Nanobody variants against a trypanosomatid prefoldin 5-like protein

An aspartate flanked by tyrosines on a helix marked this site on the prefoldin 5-like protein of Trypanosomatidae. All structures and binding effects described here were computed, and none was measured.

Target sequence: MSVNVYQLPIEQLEGLKEQLDNDMRSLGAAYDGLYNGRCRYQDNHDVVDQYRAVCENAAKTEAAQEVLVCMTSSLFVRGTVVPSDKVLVDVGTGYFLEQSMEHAKKYFTSRAAQIKESMDQVEKTIAVKQRQQNQVIDALQQKTLAMQRYREEHGEE

Starting nanobody (VHH): EVQLVESGGGLVQPGGSLTLSCAASGSTSSIYIMAWYRQAPGKKRELVAGITFSGSTKYADSVKGRFTISRDNAKNSVYLQMNSLRAEDTAVYYCAVRLFYSSSRFHWGQGTLVTVSS

Here is the predicted structure of the unmutated complex.
Amino acid sequence: MSVNVYQLPIEQLEGLKEQLDNDMRSLGAAYDGLYNGRCRYQDNHDVVDQYRAVCENAAKTEAAQEVLVCMTSSLFVRGTVVPSDKVLVDVGTGYFLEQSMEHAKKYFTSRAAQIKESMDQVEKTIAVKQRQQNQVIDALQQKTLAMQRYREEHGEE
Amino acid sequence: EVQLVESGGGLVQPGGSLTLSCAASGSTSSIYIMAWYRQAPGKKRELVAGITFSGSTKYADSVKGRFTISRDNAKNSVYLQMNSLRAEDTAVYYCAVRLFYSSSRFHWGQGTLVTVSS
Repeated sequence: MSVNVYQLPIEQLEGLKEQLDNDMRSLGAAYDGLYNGRCRYQDNHDVVDQYRAVCENAAKTEAAQEVLVCMTSSLFVRGTVVPSDKVLVDVGTGYFLEQSMEHAKKYFTSRAAQIKESMDQVEKTIAVKQRQQNQVIDALQQKTLAMQRYREEHGEE
Repeated sequence: EVQLVESGGGLVQPGGSLTLSCAASGSTSSIYIMAWYRQAPGKKRELVAGITFSGSTKYADSVKGRFTISRDNAKNSVYLQMNSLRAEDTAVYYCAVRLFYSSSRFHWGQGTLVTVSS
């Protein structure tokens, strides 16, 4: 039950191609956002593990973990990290939730999984649009070749 | 099955330029990321530059300002313009693509050698 793309006049095919190109551009941009968002949550999960390792090493060596605290872009002061088994997670709109490292990792994993579900839906739409796009391009090529053969058979203008 | 053909590698003097090309064929209708990686002798393969279907780019710090990645979605081709080449850029350069599928892995080309030497 395909659309009869090969029966459409050239003008309709050109309009359909433009619409499909626009749709694909929009879907690609949406996918970029989802892809980057998922990567950030996966990175956050890994950073929690890195922070845990730093805390464990600091406890083992009994050494304070020094950091630079940014006051302005050109002025820093020294500070230390107060050891904790908890982290602050920005859950959106500037709201921070204090969580254990274990709970924070679970939160980031859950968020990444939700984004993957959205990515899967966009992928299905992309596949359908790409198939339609290929059919339209093929139909346009066939009609263009037919016009060229007609001109060649009847000579020039 | 995606197949990748790289070209444009060769020998060049320091400060010179090269353009690498890679054409993808097969199931090319679903390519999300096209990228260049490189591997110097005795080192791990590293990302050089990547570009998404929508044109978003990413560069390794060591090549920013010298290399430019671009892609032609109609031809399923990716290009790497390499300027101001240095001896440290000597490596085998690999074309890589990732499809839109969220579980997709990278597909790799066979590589093209770039040698920067006097």

Residues were numbered sequentially along each chain, not by an antibody scheme. In the starting model, the aspartate, target Asp32, formed hydrogen bonds with binder Tyr32 in CDR1 and with Thr52 and Ser54 in CDR2. The flanking target residues, Tyr31 and Tyr35, lay against CDR1 and CDR3. Each round made one replacement in the template, meaning the best design up to that point, and compared the two.

Round 1. Judged against the template, the Y32F variant's predicted hold on the target was far looser. Binder Tyr32 had rested against target Tyr31, Asp32 and Tyr35 while hydrogen-bonding to the aspartate. The variant could not be placed reliably, but since phenylalanine lacks only the hydroxyl, that group probably mattered a great deal.

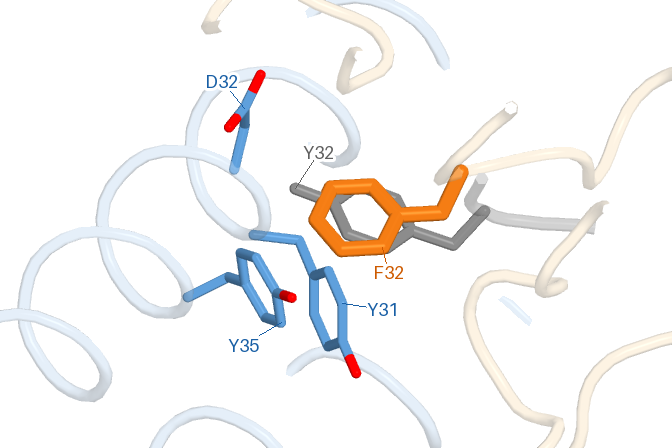
Y32F beside target Tyr31, Asp32 and Tyr35, with the old side chain in gray, the new one in orange and target residues in blue. Each close-up shows one of several predicted models, with close polar atoms joined by dashes; some don't hold up in repeat predictions, and the text doesn't count them.

Round 2. With R98I in place, modelled binding fell. Arg98, in the binder's CDR3, had lain against target Tyr35, whereas the isoleucine's contacts were uncertain. A short, branched side chain may have been unable to reach a ring that the long arginine could cover.

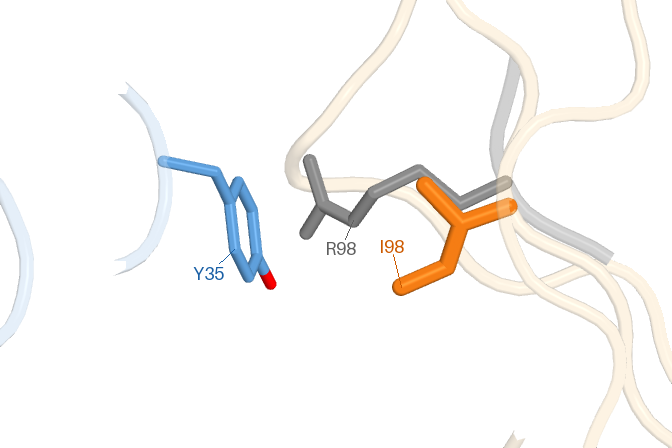
R98I shown with target Tyr35.

Round 3. Variant T52S was predicted to be strongly affinity-lowering. Binder Thr52 had both touched target Asp32 and hydrogen-bonded to it, and no dependable arrangement emerged for serine. Serine keeps the hydroxyl, which suggested that threonine's methyl group supplied packing or held the hydroxyl in a useful orientation.

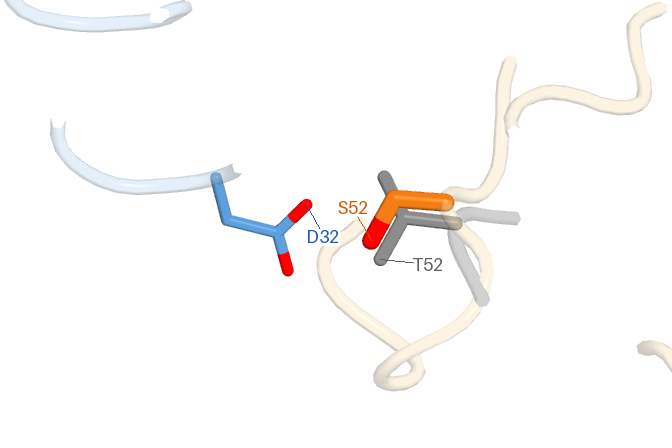
T52S shown with target Asp32.

Round 4. The S54G variant was computed to be a worse binder than the template. Binder Ser54 had formed a hydrogen bond with target Asp32. How the variant sat remained unclear, but glycine has no hydroxyl and makes a loop more flexible, and either change could have contributed.

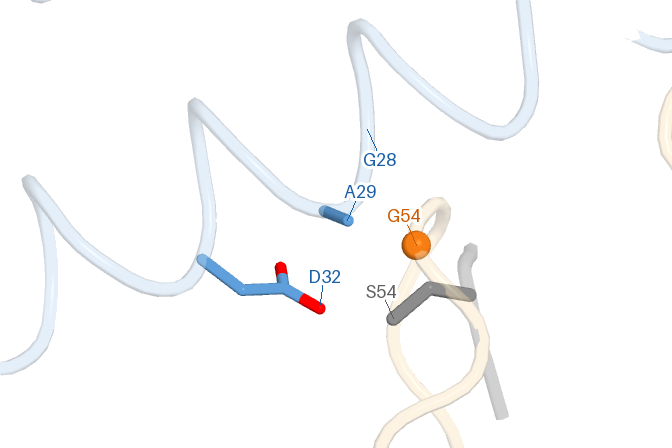
S54G near target Gly28, Ala29 and Asp32.

Round 5. The predicted effect of Y32L on binding was strongly negative. The model gave no trustworthy contacts to compare with those of binder Tyr32. Leucine is hydrophobic, but it offered neither a flat ring for target Tyr31 and Tyr35 nor a hydroxyl for Asp32, which was the likely difficulty.

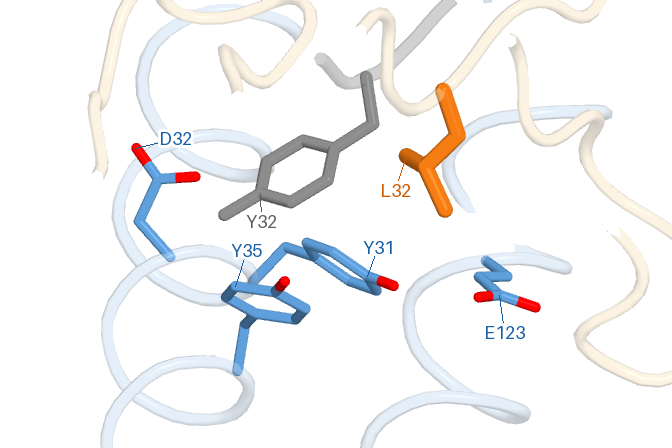
Y32L among target Tyr31, Asp32, Tyr35 and Glu123.

Round 6. Compared with the template, the F53I variant had a much looser modelled grip. Phe53, in the binder's CDR2, had leaned on target Met24, while the isoleucine could not be located with confidence. Methionine often pairs well with aromatic rings, so hydrophobic character alone may have been insufficient here.

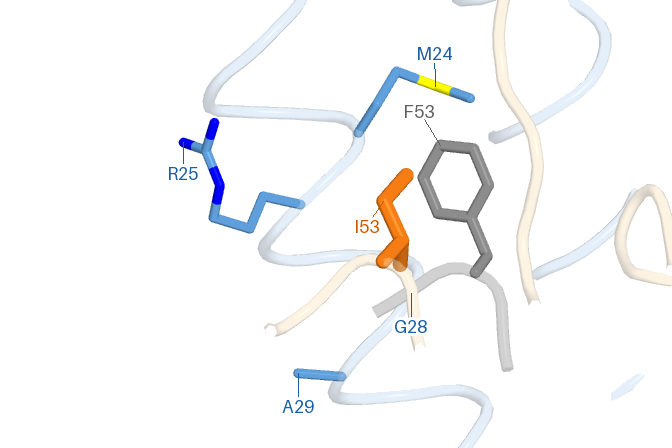
F53I with target Met24, Arg25, Gly28 and Ala29.

Round 7. With S54Y in place, predicted binding fell steeply. The small binder serine had bonded to target Asp32, and the tyrosine variant had no well-defined fit. Tyrosine also carries a hydroxyl, but at the end of a large ring that probably could not fit so close to the helix.

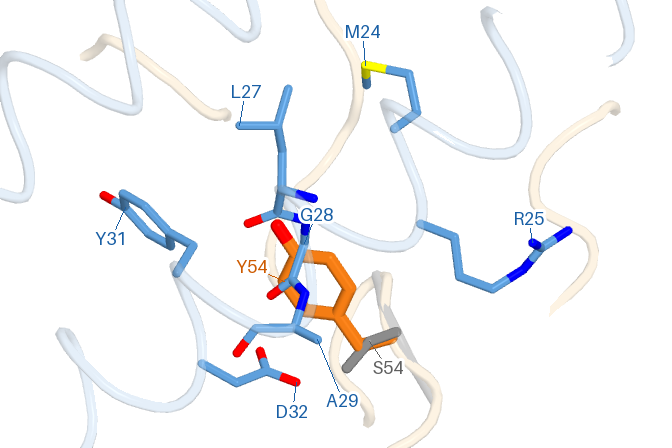
S54Y laid onto the template's pose, with target residues including Gly28, Ala29 and Asp32.

Round 8. Variant I33V was classed in the predictions as sharply affinity-lowering. Ile33, in the binder's CDR1, had been in contact with target Tyr35. Valine is just one carbon smaller, so a close fit against that ring may have been needed, although the variant's geometry was too uncertain to confirm it.

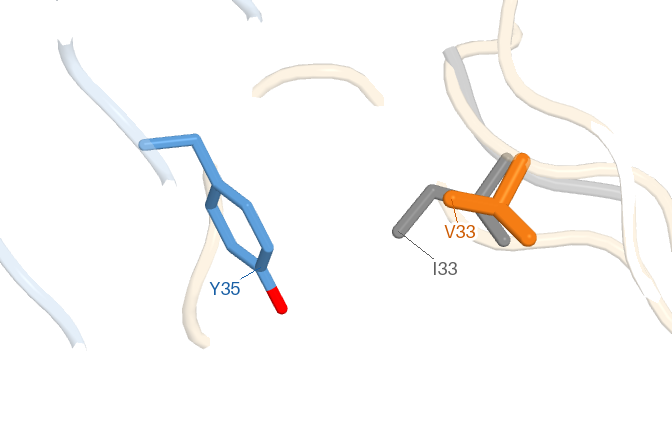
I33V shown with target Tyr35.

Round 9. The Y32I variant was expected to bind far worse than the template. No reliable contacts took the place of those that binder Tyr32 made with target Tyr31, Asp32 and Tyr35. Like phenylalanine and leucine, isoleucine cannot donate a side-chain hydrogen bond, the simplest explanation for all three results. The starting design remained the template.

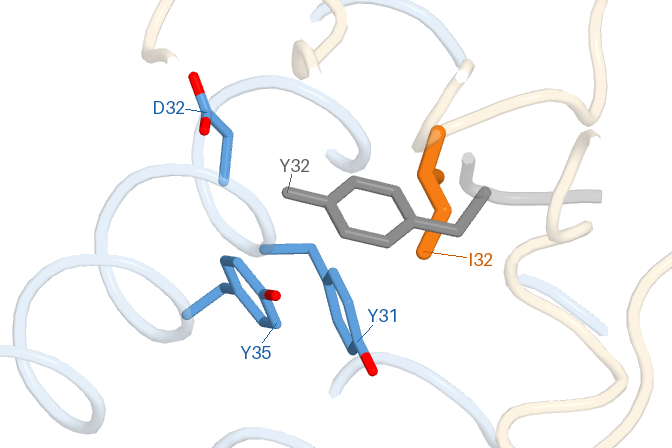
Y32I beside target Tyr31, Asp32 and Tyr35.

Round 10. The computed effect of S103D on binding was positive. Ser103, in the binder's CDR3, had made no lasting contact with the target, whereas the aspartate formed a salt bridge with target Lys116. The gain plausibly came from pairing opposite charges at a position that had no contact to lose. This variant became the template.

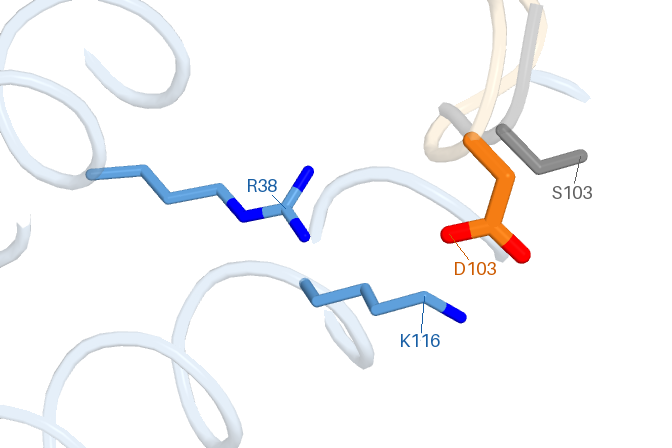
S103D with target Arg38 and Lys116.

Round 11. Against the new template, the F100N variant's predicted hold was far weaker. Phe100, in the binder's CDR3, had nestled against target Tyr31 and Ile126, with a backbone hydrogen bond to Tyr31. The variant's placement was unresolved, but a small polar amide seemed a poor match for those largely nonpolar side chains.

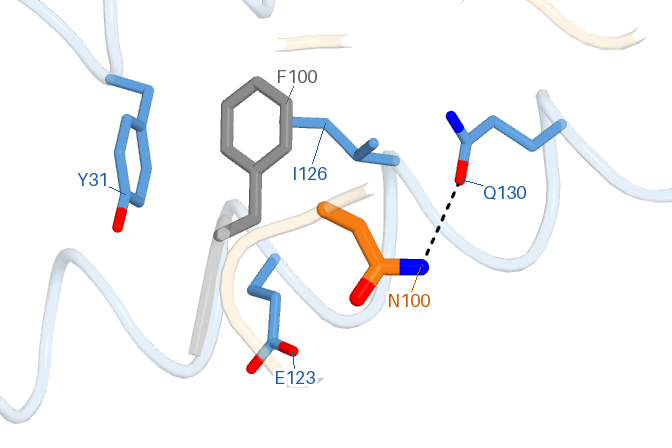
F100N among target Tyr31, Glu123, Ile126 and Gln130.

Round 12. With S54R in place, computed binding dropped sharply. In this template, binder Ser54 sat against target Gly28 and Ala29 as well as bonding to Asp32. Arginine could in principle pair with the aspartate, yet no convincing complex resulted. As with tyrosine, its bulk was the likely obstacle.

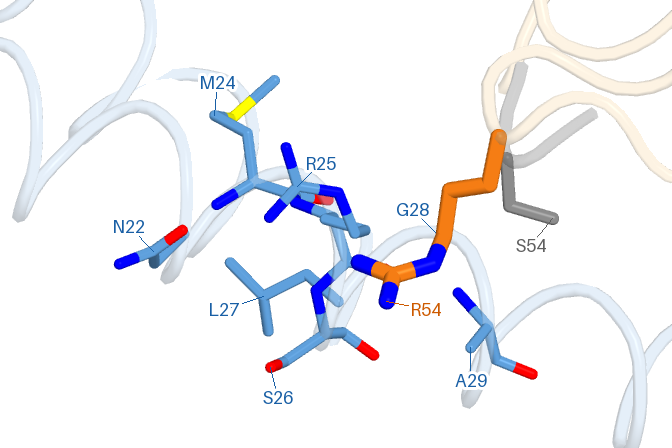
S54R laid onto the template's pose, with target residues including Arg25, Gly28 and Ala29.

Round 13. Variant F53Y was predicted to be affinity-enhancing. Binder Tyr53 lay on target Met24 just as the phenylalanine had. Elsewhere, binder Ser102 gained contact with target Met119, and binder Tyr101 lost its packing against target Glu123. The added hydroxyl had no identified partner, so the contacts did not clearly explain the gain. F53Y joined S103D in the template.

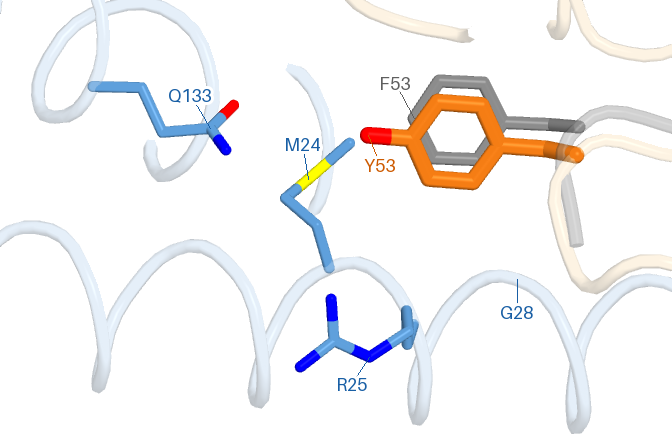
F53Y with target Met24, Arg25, Gly28 and Gln133.

Round 14. The S30V variant was modelled as a worse binder than the template. Ser30, in the binder's CDR1, had hydrogen-bonded to target Gln130 through both backbone and side chain, while valine only packed against Ile126 and Gln130. Binder Phe100 gained contact with target Glu123, but binder Ser54 lost target Ala29, and binder Ser102 lost target Met119 and a backbone bond to Arg38. The new packing apparently did not repay these losses.

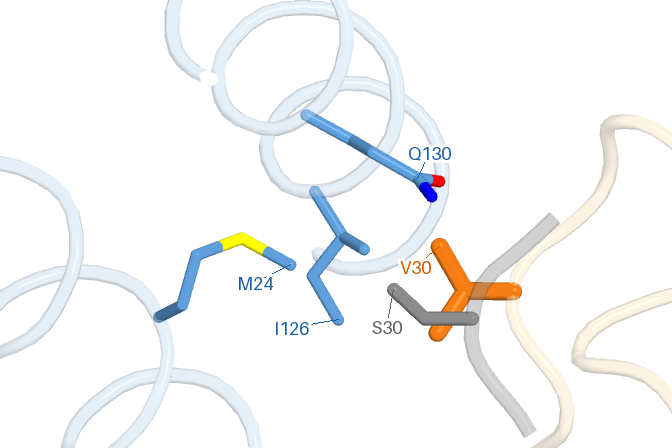
S30V with target Met24, Ile126 and Gln130.

Round 15. The predicted effect of Y101S on binding was positive. Tyr101, in the binder's CDR3, had only grazed target Tyr31 and Glu123, whereas Ser101 made a backbone hydrogen bond to Tyr31. Removing a large, underused ring may have let the main chain settle against the helix. Y101S was carried forward into the template.

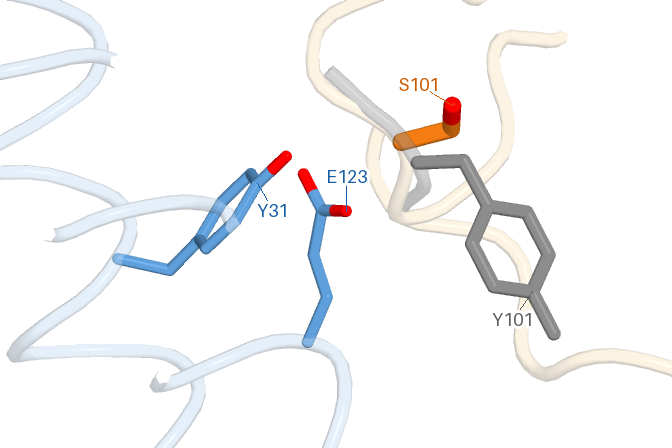
Y101S beside target Tyr31 and Glu123.

Round 16. Relative to that template, the T52L variant's computed hold was much looser. Binder Leu52 still touched target Asp32 but lacked the threonine's hydrogen bond, and binder Ser54 lost contact with target Ala29. Taken with T52S, this suggested that the position needed both the hydroxyl and the compact, branched shape of threonine.

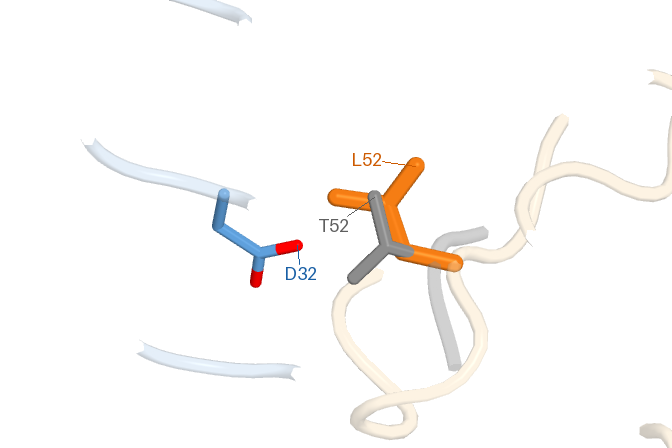
T52L shown with target Asp32.

Round 17. With F100I in place, predicted binding fell a long way. Binder Ile100 kept the contacts with target Tyr31 and Ile126 but exchanged Gly28 for Glu123. Binder Ser30 and Ser102 lost backbone bonds to target Gln130 and Glu123, respectively, and binder Ser54 came away from target Ala29. These scattered losses suggested that the phenylalanine ring helped to seat all three loops.

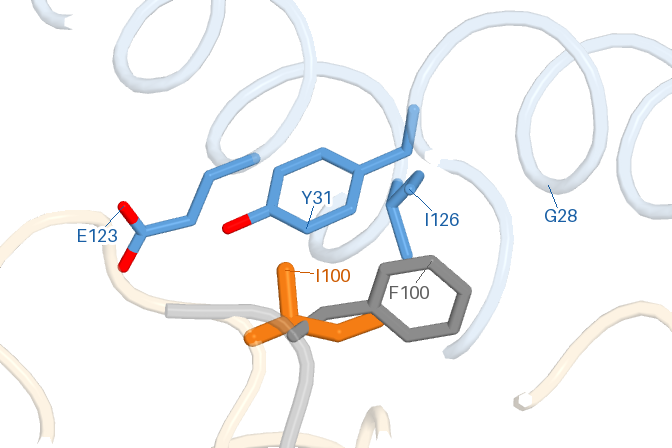
F100I among target Gly28, Tyr31, Glu123 and Ile126.

The best design of the series was the template from round 15, which carried F53Y, Y101S and S103D. It was predicted to bind far better than the starting nanobody, and its interface was modelled with moderate confidence.

Final sequence: EVQLVESGGGLVQPGGSLTLSCAASGSTSSIYIMAWYRQAPGKKRELVAGITYSGSTKYADSVKGRFTISRDNAKNSVYLQMNSLRAEDTAVYYCAVRLFSSDSRFHWGQGTLVTVSS

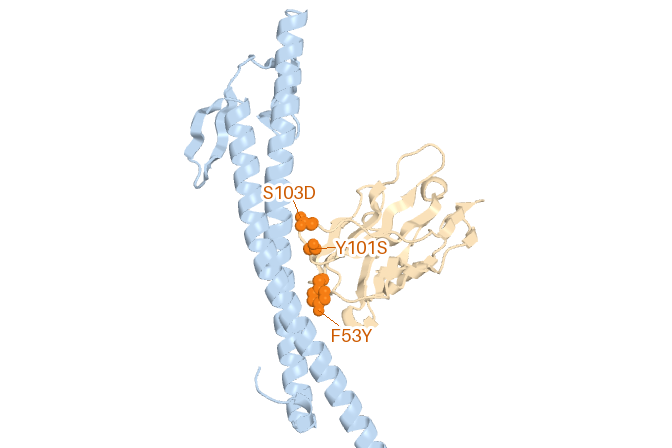
The whole final complex, with the target in pale blue, the binder in pale orange and the side chains that differ from the start as orange spheres.

The predictions favored a binder that surrounded target Asp32 with hydroxyl groups: tyrosine at binder position 32, threonine at 52 and a small serine at 54. Around that polar center, they favored binder Ile33 and Arg98 against target Tyr35, phenylalanine at 100 against target Gly28, Tyr31 and Ile126, and an aromatic ring at 53 against target Met24, with tyrosine preferred. Toward the edges, the preferred binder residues were serine at 30 for hydrogen bonding to target Gln130, serine at 101 with its backbone bond to target Tyr31, and a negatively charged aspartate at 103 opposite target Lys116.

The changes to avoid, on these predictions, were removing hydroxyls that faced target Asp32 or Gln130, adding bulk at binder position 54, and giving up the rings at 53 or 100. Even conservative trimming at the center, as in Y32F, T52S and I33V, carried a large predicted cost in binding.